# Nanobody mutants against holo-[acyl-carrier-protein] synthase

Target, holo-[acyl-carrier-protein] synthase from an Actinomycetes bacterium: MIIGVGVDLVDLSRFENSLEKNPGLLEKIFHTDERDAAPRTLAGRFAAKEALVKVFGDSKPMRWHDVRVSKDELGKPFIELFDGTAEYARSRGIKNLHLSISHDGNSAIAFLVAEDGA

Starting nanobody, numbered sequentially along the chain: QVQLVESGGGSVQAGGSLRLSCAASGQTLSRYVFGWFRQAPGKEREGVAALWWSDGRTYYADSVKGRFTVSLDNAKNTVYLQMNSLKPEDTALYYCAARKITGGSVILFVNYDYWGQGTQVTVSA

Computed backbone of the complex, before any changes:
């Protein structure tokens, strides 16, 4: 059963400008394992974390460094949850997350589906 | 399918050490995240350590970080939990569990498909 969905759209230029204006923002949002990536990739990962907030319906349970977005062996987006954010997802009955990220023009979009694995 | 058998539990005095073993059998074990869980009487089962079979990444709960070490012996298909500096609050039934990595996600200590029967660890003051 689907427990929730989330979508987030990110303006690439605005995102890149935010990172330049506030160097601490990169460290705030991204785990060390995520930071060595092109700005376009970072924007998609940011969109994925924002999409997770929309799955939860509340930003408070989501901690930026509890969420890591990377790619699997086929280059597909992969998401891992840790610590308090993982515990919250469990409390909601979430067993699986399905992530898709797309880029076109000056935009990145992330789509996230949460299910109970039934 | 995956089958898991724990061993190595027992009684030890506070400050002592034990090593638990989780013998795994099944196909494509590299597609799994392994976890050690524990359950004390009257408490919910909690995850204490995890190991990604494929690349050896590990993760530890704050309550055991620095005292417990998880490791893998690929030749024996065995995951170990080395428990040092044991405390009475570590007393619990310890389980090995495995979760297949599917769907493009892993939620730590969530949705484990295969479980061992558990091995008892008792730490006396």
């Amino acid at each position: 059963m689907i427990i929730g969905v989330g979508v987030d759209l990110v303006d690439l230029s605005r995102f890149e400008n935010s990172l330049e204006k506030n160097p601490g923002l990169l460290e705030k949002i991204f785990h060390t394992d995520e930071r060595d990536a092109a700005p376009r990739t970072l924007a998609g990962r940011f969109a994925a974390k924002e999409a997770l907030v929309k799955v939860f319906g509340d930003s408070k349970p989501m901690r930026w460094h509890d969420v890591r977005v990377s790619k699997d062996e086929l280059g597909k987006p992969f998401i891992e949850l840790f610590d308090g954010t993982a515990e919250y997802a469990r409390s909601r009955g979430i067993k699986n997350l399905h992530l898709s990220i797309s880029h076109d023009g000056n935009s990145a979009i992330a789509f996230l589906v949460a299910e109970d694995g039934a | 399918q995956v089958q898991l058998v724990e061993s190595g539990g027992g009684s030890v005095q506070a400050g002592g050490s034990l090593r638990l073993s989780c013998a795994a059998s099944g196909q494509t074990l590299s597609r799994y995240v392994f976890g050690w869980f524990r359950q004390a009487p009257g408490k919910e089962r909690e995850g204490v350590a995890a190991l990604w079979w494929s690349d050896g990444r590990t993760y530890y709960a704050d309550s055991v970080k620095g005292r417990f070490t998880v490791s893998l012996d690929n030749a024996k298909n065995t995951v170990y939990l080395q428990m040092n500096s044991l405390k009475p609050e570590d007393t619990a039934l310890y389980y090995c569990a495995a979760r297949k990595i599917t769907g493009g996600s892993v939620i730590l200590f969530v949705n484990y498909d295969y479980w061992g029967q558990g091995t008892q660890v008792t730490v006396s003051a």

All structures and effects on binding here are computed predictions, not measurements.

Mutant 1. According to the prediction, Y59R+L108R binds the target far worse than the baseline, which is the starting nanobody. In the baseline, binder Y59 (CDR2) and L108 (CDR3) both rest against target F82, and Y59 also hydrogen-bonds to target D83. The mutant has no reliable pose. Two charged side chains may be a poor cover for an aromatic ring, though neither mutation is tested alone.

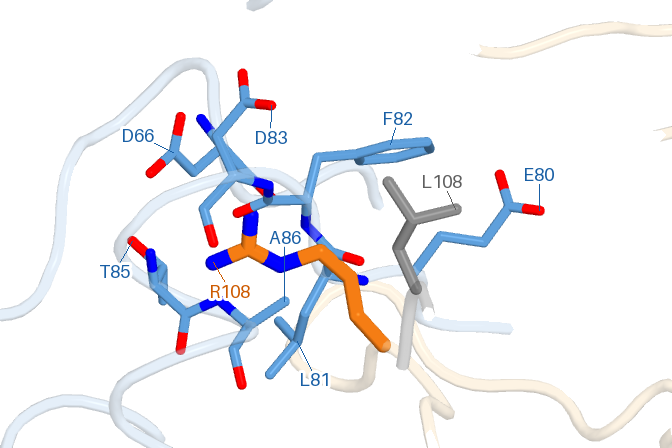
L108R overlaid on the earlier pose near target L81, F82 and D83, with the old side chain gray, the new one orange and target residues blue. The close-ups each come from a single predicted structure, whose polar contacts are dashed; the text counts only contacts that most of the models share.

Mutant 2. Flag on Y59T: possible large loss of predicted affinity. The model cannot place this binder with confidence. Threonine keeps a hydroxyl but is much shorter than tyrosine, so in this setting it may fall short of target F82 and D83. The baseline stays.

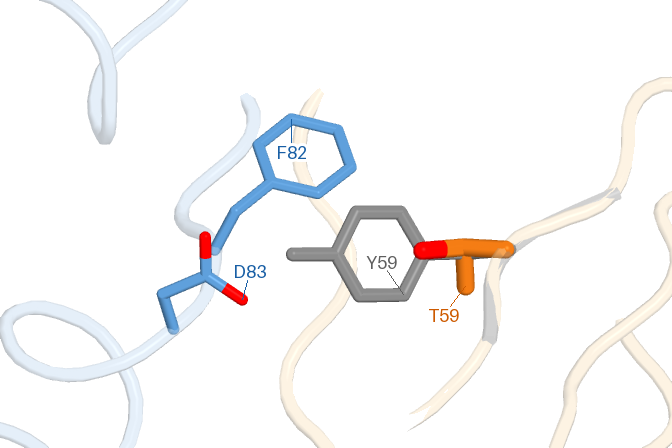
Y59T overlaid on the earlier pose, with target F82 and D83.

Mutant 3. The predicted affinity of V110A, set against the baseline, comes out ahead. This CDR3 position leans on R90 of the target helix as either valine or alanine. The backbone of binder L108 gains a hydrogen bond to R90, while binder R99 loses one to target N96. A small settling of the loop may explain the gain. V110A joins the baseline.

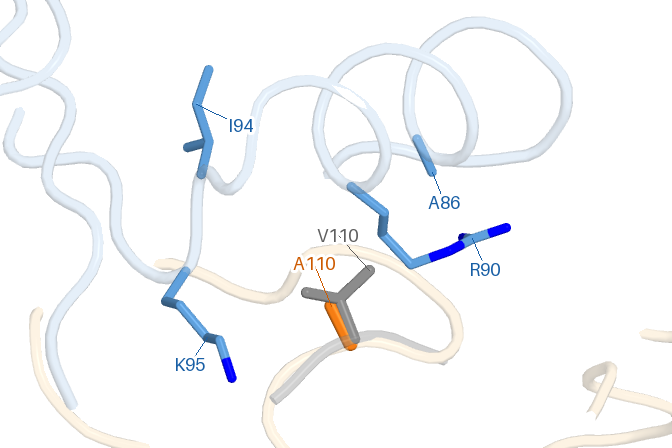
V110A with target A86, R90, I94 and K95.

Mutant 4. G104K+S105G is predicted to bind better than the baseline, and both CDR3 mutations are kept. Binder G104 had a backbone hydrogen bond to target I79, while S105 lay against I79 and L97 and bonded to the L97 backbone. Now both positions pair backbone to backbone with L97, and the long lysine side chain lies along N96 and H98 of the same target strand. Binder R31 also gains a salt bridge to target E73. The loop seems to fit this strand better, but the credit belongs to the pair.

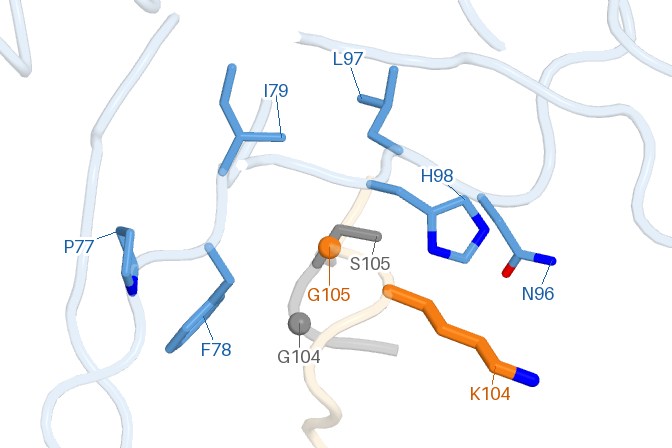
G104K+S105G with target I79, N96, L97 and H98.

Mutant 5. Flag on Y59T, now on the updated baseline: possible large drop in predicted affinity. Binder Y59 has by this point lost its bond to target D83 but still sits against F82. With threonine there is again no dependable pose, which suggests that the ring contact matters in this background. The mutation is dropped.

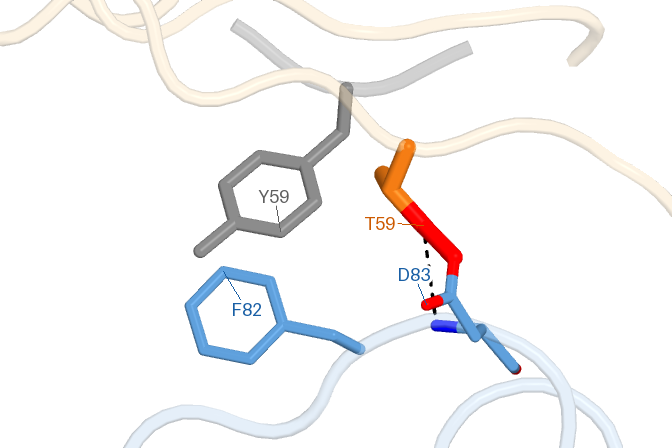
Y59T with target F82 and D83.

Mutant 6. In predicted affinity, G105W comes out far behind the baseline. Binder G105 pairs with the backbone of target L97, and the tryptophan mutant has no credible pose. A loop running this close to a target strand probably has room for glycine or serine but not for an indole ring.

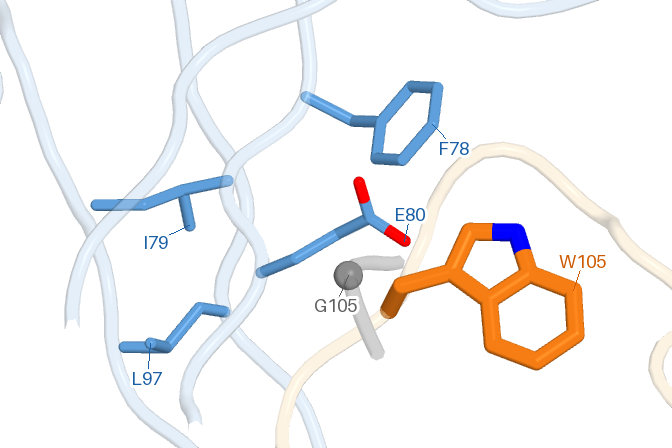
G105W with target F78, I79, E80 and L97.

Mutant 7. According to the prediction, A110V binds better than the baseline, and it is carried forward. Where alanine touched only target R90, valine reaches K95 as well, and binder N111 gains a hydrogen bond to target N96. Binder D55 also ends up near the like-charged target D33. This undoes mutant 3, so the preferred size at position 110 seems to depend on the rest of the loop, which now carries K104 and G105.

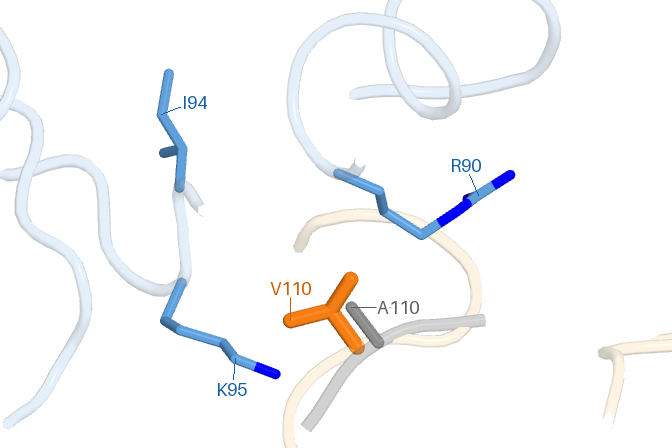
A110V with target R90, I94 and K95.

Mutant 8. Flag on R99K+K104G: possible large loss of predicted affinity. In CDR3, R99 had no stable contact, and K99 only grazes target K95 and N96. Position 104 gives up target N96, H98 and the L97 backbone, and returns to pairing with I79. Binder Y59 regains its bond to target D83, but that does not compensate. Losing K104 is the likelier cause, although the pair is not separated. Neither is kept.

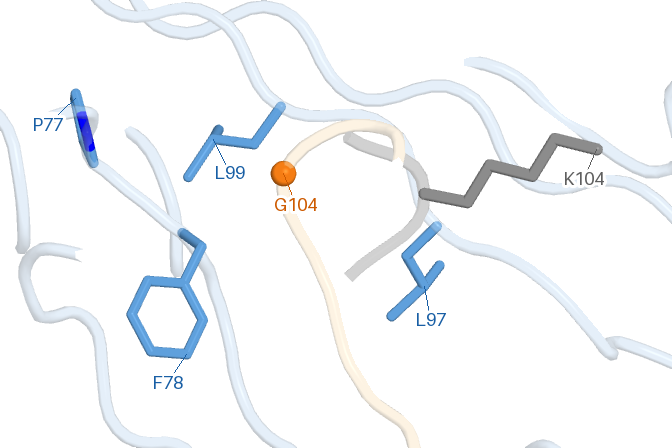
K104G with target F78, L97 and L99, the old binder overlaid on the new pose.

Mutant 9. The modelled affinity of L108E+F109P falls far behind the baseline, and no trustworthy pose emerges. Binder L108 covered target F82 and made backbone hydrogen bonds to L81 and R90, while its CDR3 neighbor F109 only brushed R90. Glutamate would bring a negative charge near target D83 and E87, and proline restricts the backbone. Either could be responsible.

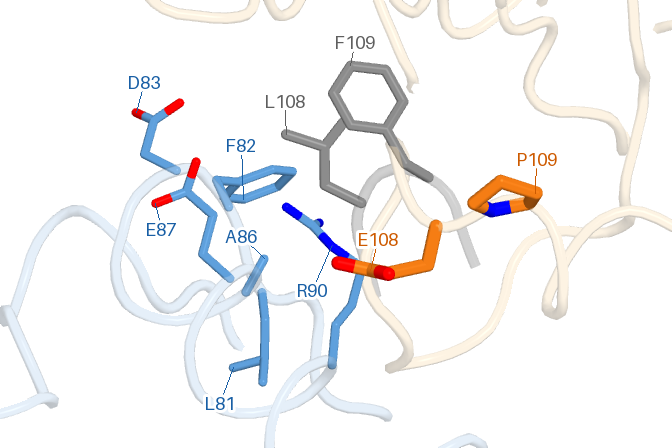
L108E+F109P overlaid on the earlier pose, with target F82, D83, E87 and R90.

Mutant 10. Y59V+K104V is predicted to bind far worse than the baseline, and the pose shifts. V59 loses target F82 and finds no lasting replacement. V104 leaves the N96–H98 stretch for target A86, A89, R90, I94 and K95, largely the patch that binder I107 occupies in the baseline. Binder V106 loses its backbone bond to target L81. The new hydrophobic contacts appear to come at the expense of strand pairing, and both mutations are dropped.

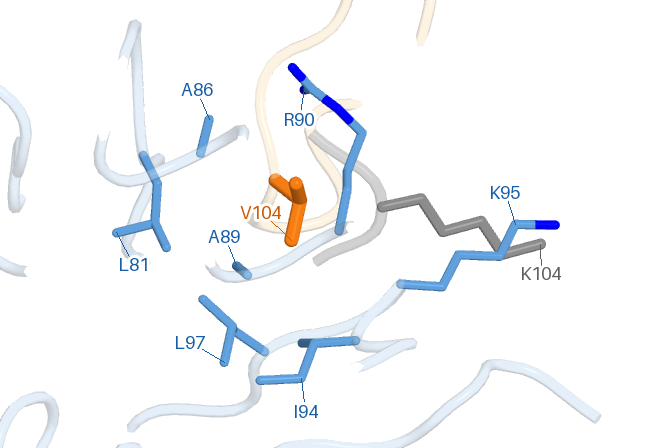
K104V with target A86, A89, R90, I94 and K95, the old binder overlaid on the new pose.

Mutant 11. Flag on R57Y+I107V: possible steep fall in predicted affinity. Binder R57 (CDR2) formed a salt bridge with target D33 and lay against the like-charged R68. I107 (CDR3) sat among target L81, A86, A89, I94, K95 and L97. The mutant cannot be placed reliably. Removing the salt bridge, underfilling this mostly hydrophobic patch, or both could account for that.

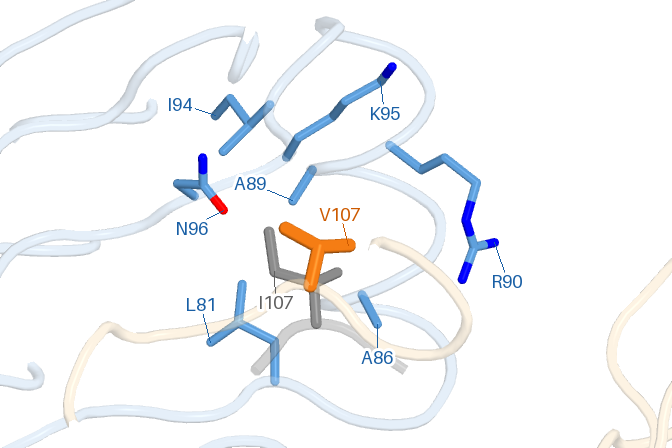
I107V with target L81, A86, A89 and I94.

Mutant 12. Set against the baseline, I101F+L108F comes out far behind in predicted affinity, with no convincing pose. In CDR3, I101 rested on target F78 and L108 on F82. Phenylalanine keeps both positions hydrophobic, so shape or bulk is the more likely problem, at one site or both.

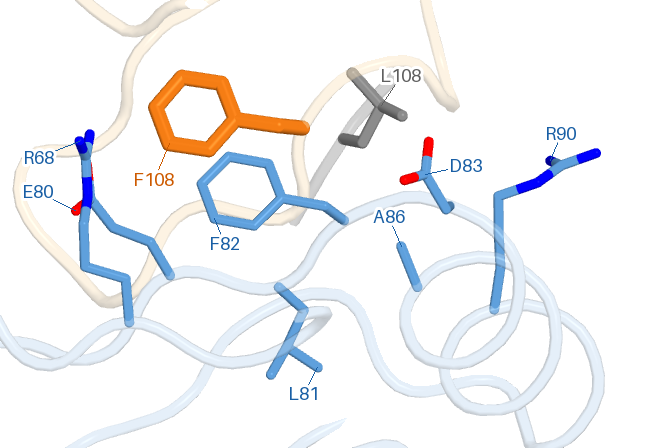
L108F with target L81, F82, A86 and R90.

Mutant 13. According to the prediction, Y59T+L108P binds better than the baseline, and both mutations are kept. T59 leaves target F82 and hydrogen-bonds to the side chain and backbone of D83. P108 has no amide hydrogen to offer target L81, but it settles on A86 and keeps the backbone bond to R90. Binder R57 moves onto target F82 and bonds to the H65 backbone. The gain comes despite binder G105 losing its bond to target L97 and binder D62 approaching the like-charged target E87. Y59T alone fared badly on earlier baselines, so proline may permit an arrangement that suits threonine. L108P is not tested alone.

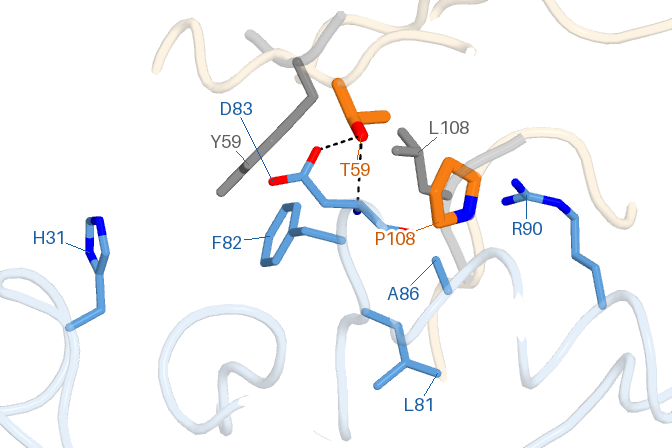
Y59T+L108P with target L81, F82, D83, A86 and R90.

Mutant 14. Flag on W52Y: possible loss of predicted affinity. In CDR2, W52 hydrogen-bonds to target E80 and lies against F82. Tyrosine touches both but makes no such bond. Binder T59 also loses its bonds to target D83, which forms a salt bridge with binder R57 instead. The indole seems to help hold CDR2 in position, and W52 stays.

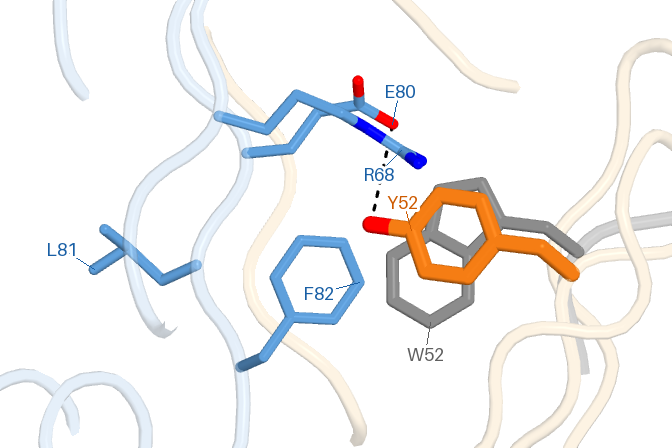
W52Y with target E80 and F82.

Mutant 15. The predicted affinity of G103L+G105D comes out far behind the baseline. Both CDR3 glycines only skim target F78 and L97, and G105 also I79, yet the mutant has no reliable pose. They may matter for the turn and close approach they allow. Aspartate would also put a charge beside hydrophobic residues.

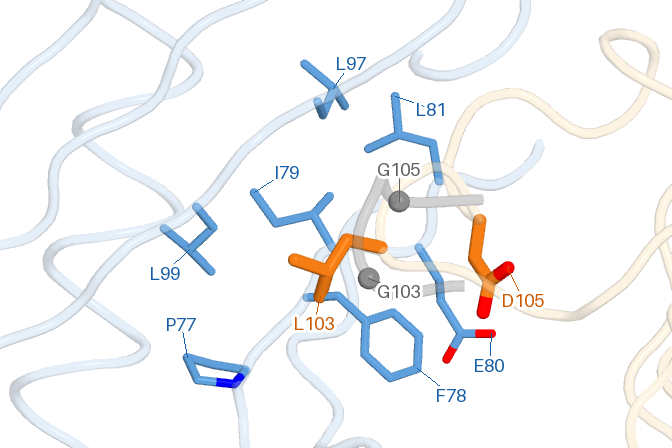
G103L+G105D overlaid on the earlier pose, with target F78, I79 and L97.

Mutant 16. D55Y is predicted to bind about as well as the baseline. Binder D55 (CDR2) forms a salt bridge with target R68 but sits near the like-charged D33. Tyrosine gives up both, lying against R68 and hydrogen-bonding to target E80. The gains and losses seem to cancel, and D55 is retained.

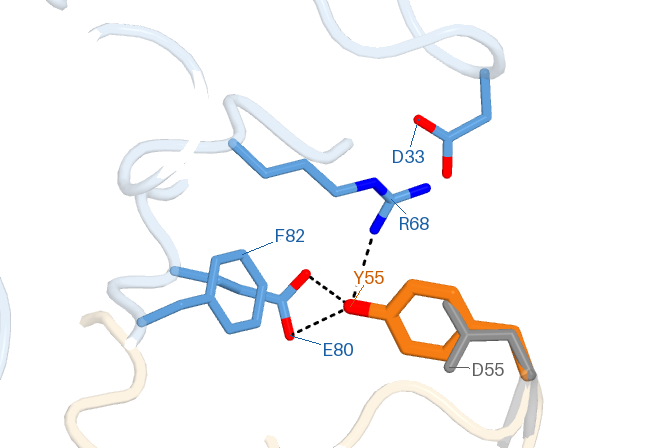
D55Y with target D33, R68 and E80.

Mutant 17. Flag on F109Y: possibly no real change in predicted affinity. Either ring rests on target R90, and the added hydroxyl finds no partner on the target. Binder P108 picks up a contact with target L81, with no clear benefit. The baseline stays.

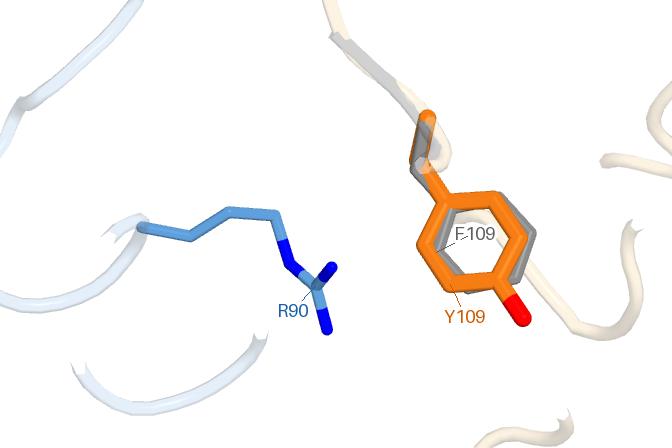
F109Y with target R90.

The best design is mutant 13, which differs from the start by Y59T+G104K+S105G+L108P. Its modelled interface is confident, and it is predicted to bind far better than the starting nanobody.

Final sequence: QVQLVESGGGSVQAGGSLRLSCAASGQTLSRYVFGWFRQAPGKEREGVAALWWSDGRTTYADSVKGRFTVSLDNAKNTVYLQMNSLKPEDTALYYCAARKITGKGVIPFVNYDYWGQGTQVTVSA

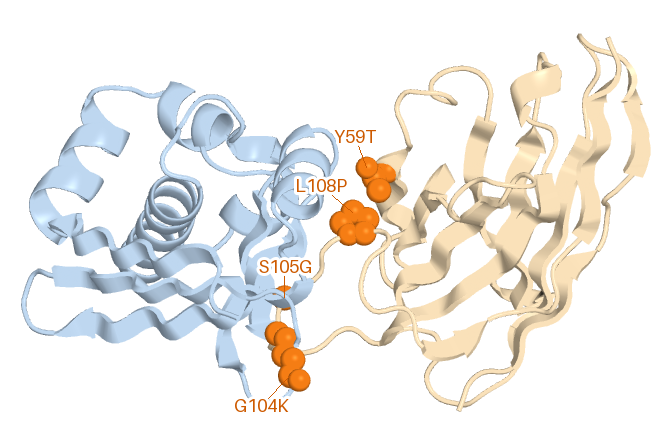
The final complex, with the target pale blue, the binder pale orange and side chains that differ from the start as orange spheres.

The predictions favor a CDR3 that pairs backbone to backbone with two target strands, through binder V106 at I79 and L81 and binder K104 at L97. Lysine suits position 104, lying along target N96 and H98, and the glycines at 103 and 105 are best kept small. Hydrophobic side chains carry the neighboring contacts: I101 on target F78, I107 against I94 and L97, and P108 on A86. Target R90 accepts either phenylalanine or tyrosine at 109, and valine is preferred at 110 once K104 and G105 are present.

In CDR2, the predictions favor tryptophan at 52 for target E80 and F82, with R57 also covering F82. Threonine at 59 engages target D83, but is favored only in the design that also has P108. Position 55 takes aspartate or tyrosine about equally.

They disfavor tryptophan at 105, tyrosine at 52, and shortening Y59 while L108 remains. Charged or aromatic residues at 108, replacing K104, and R57Y+I107V also look risky, though that evidence comes only from double mutants.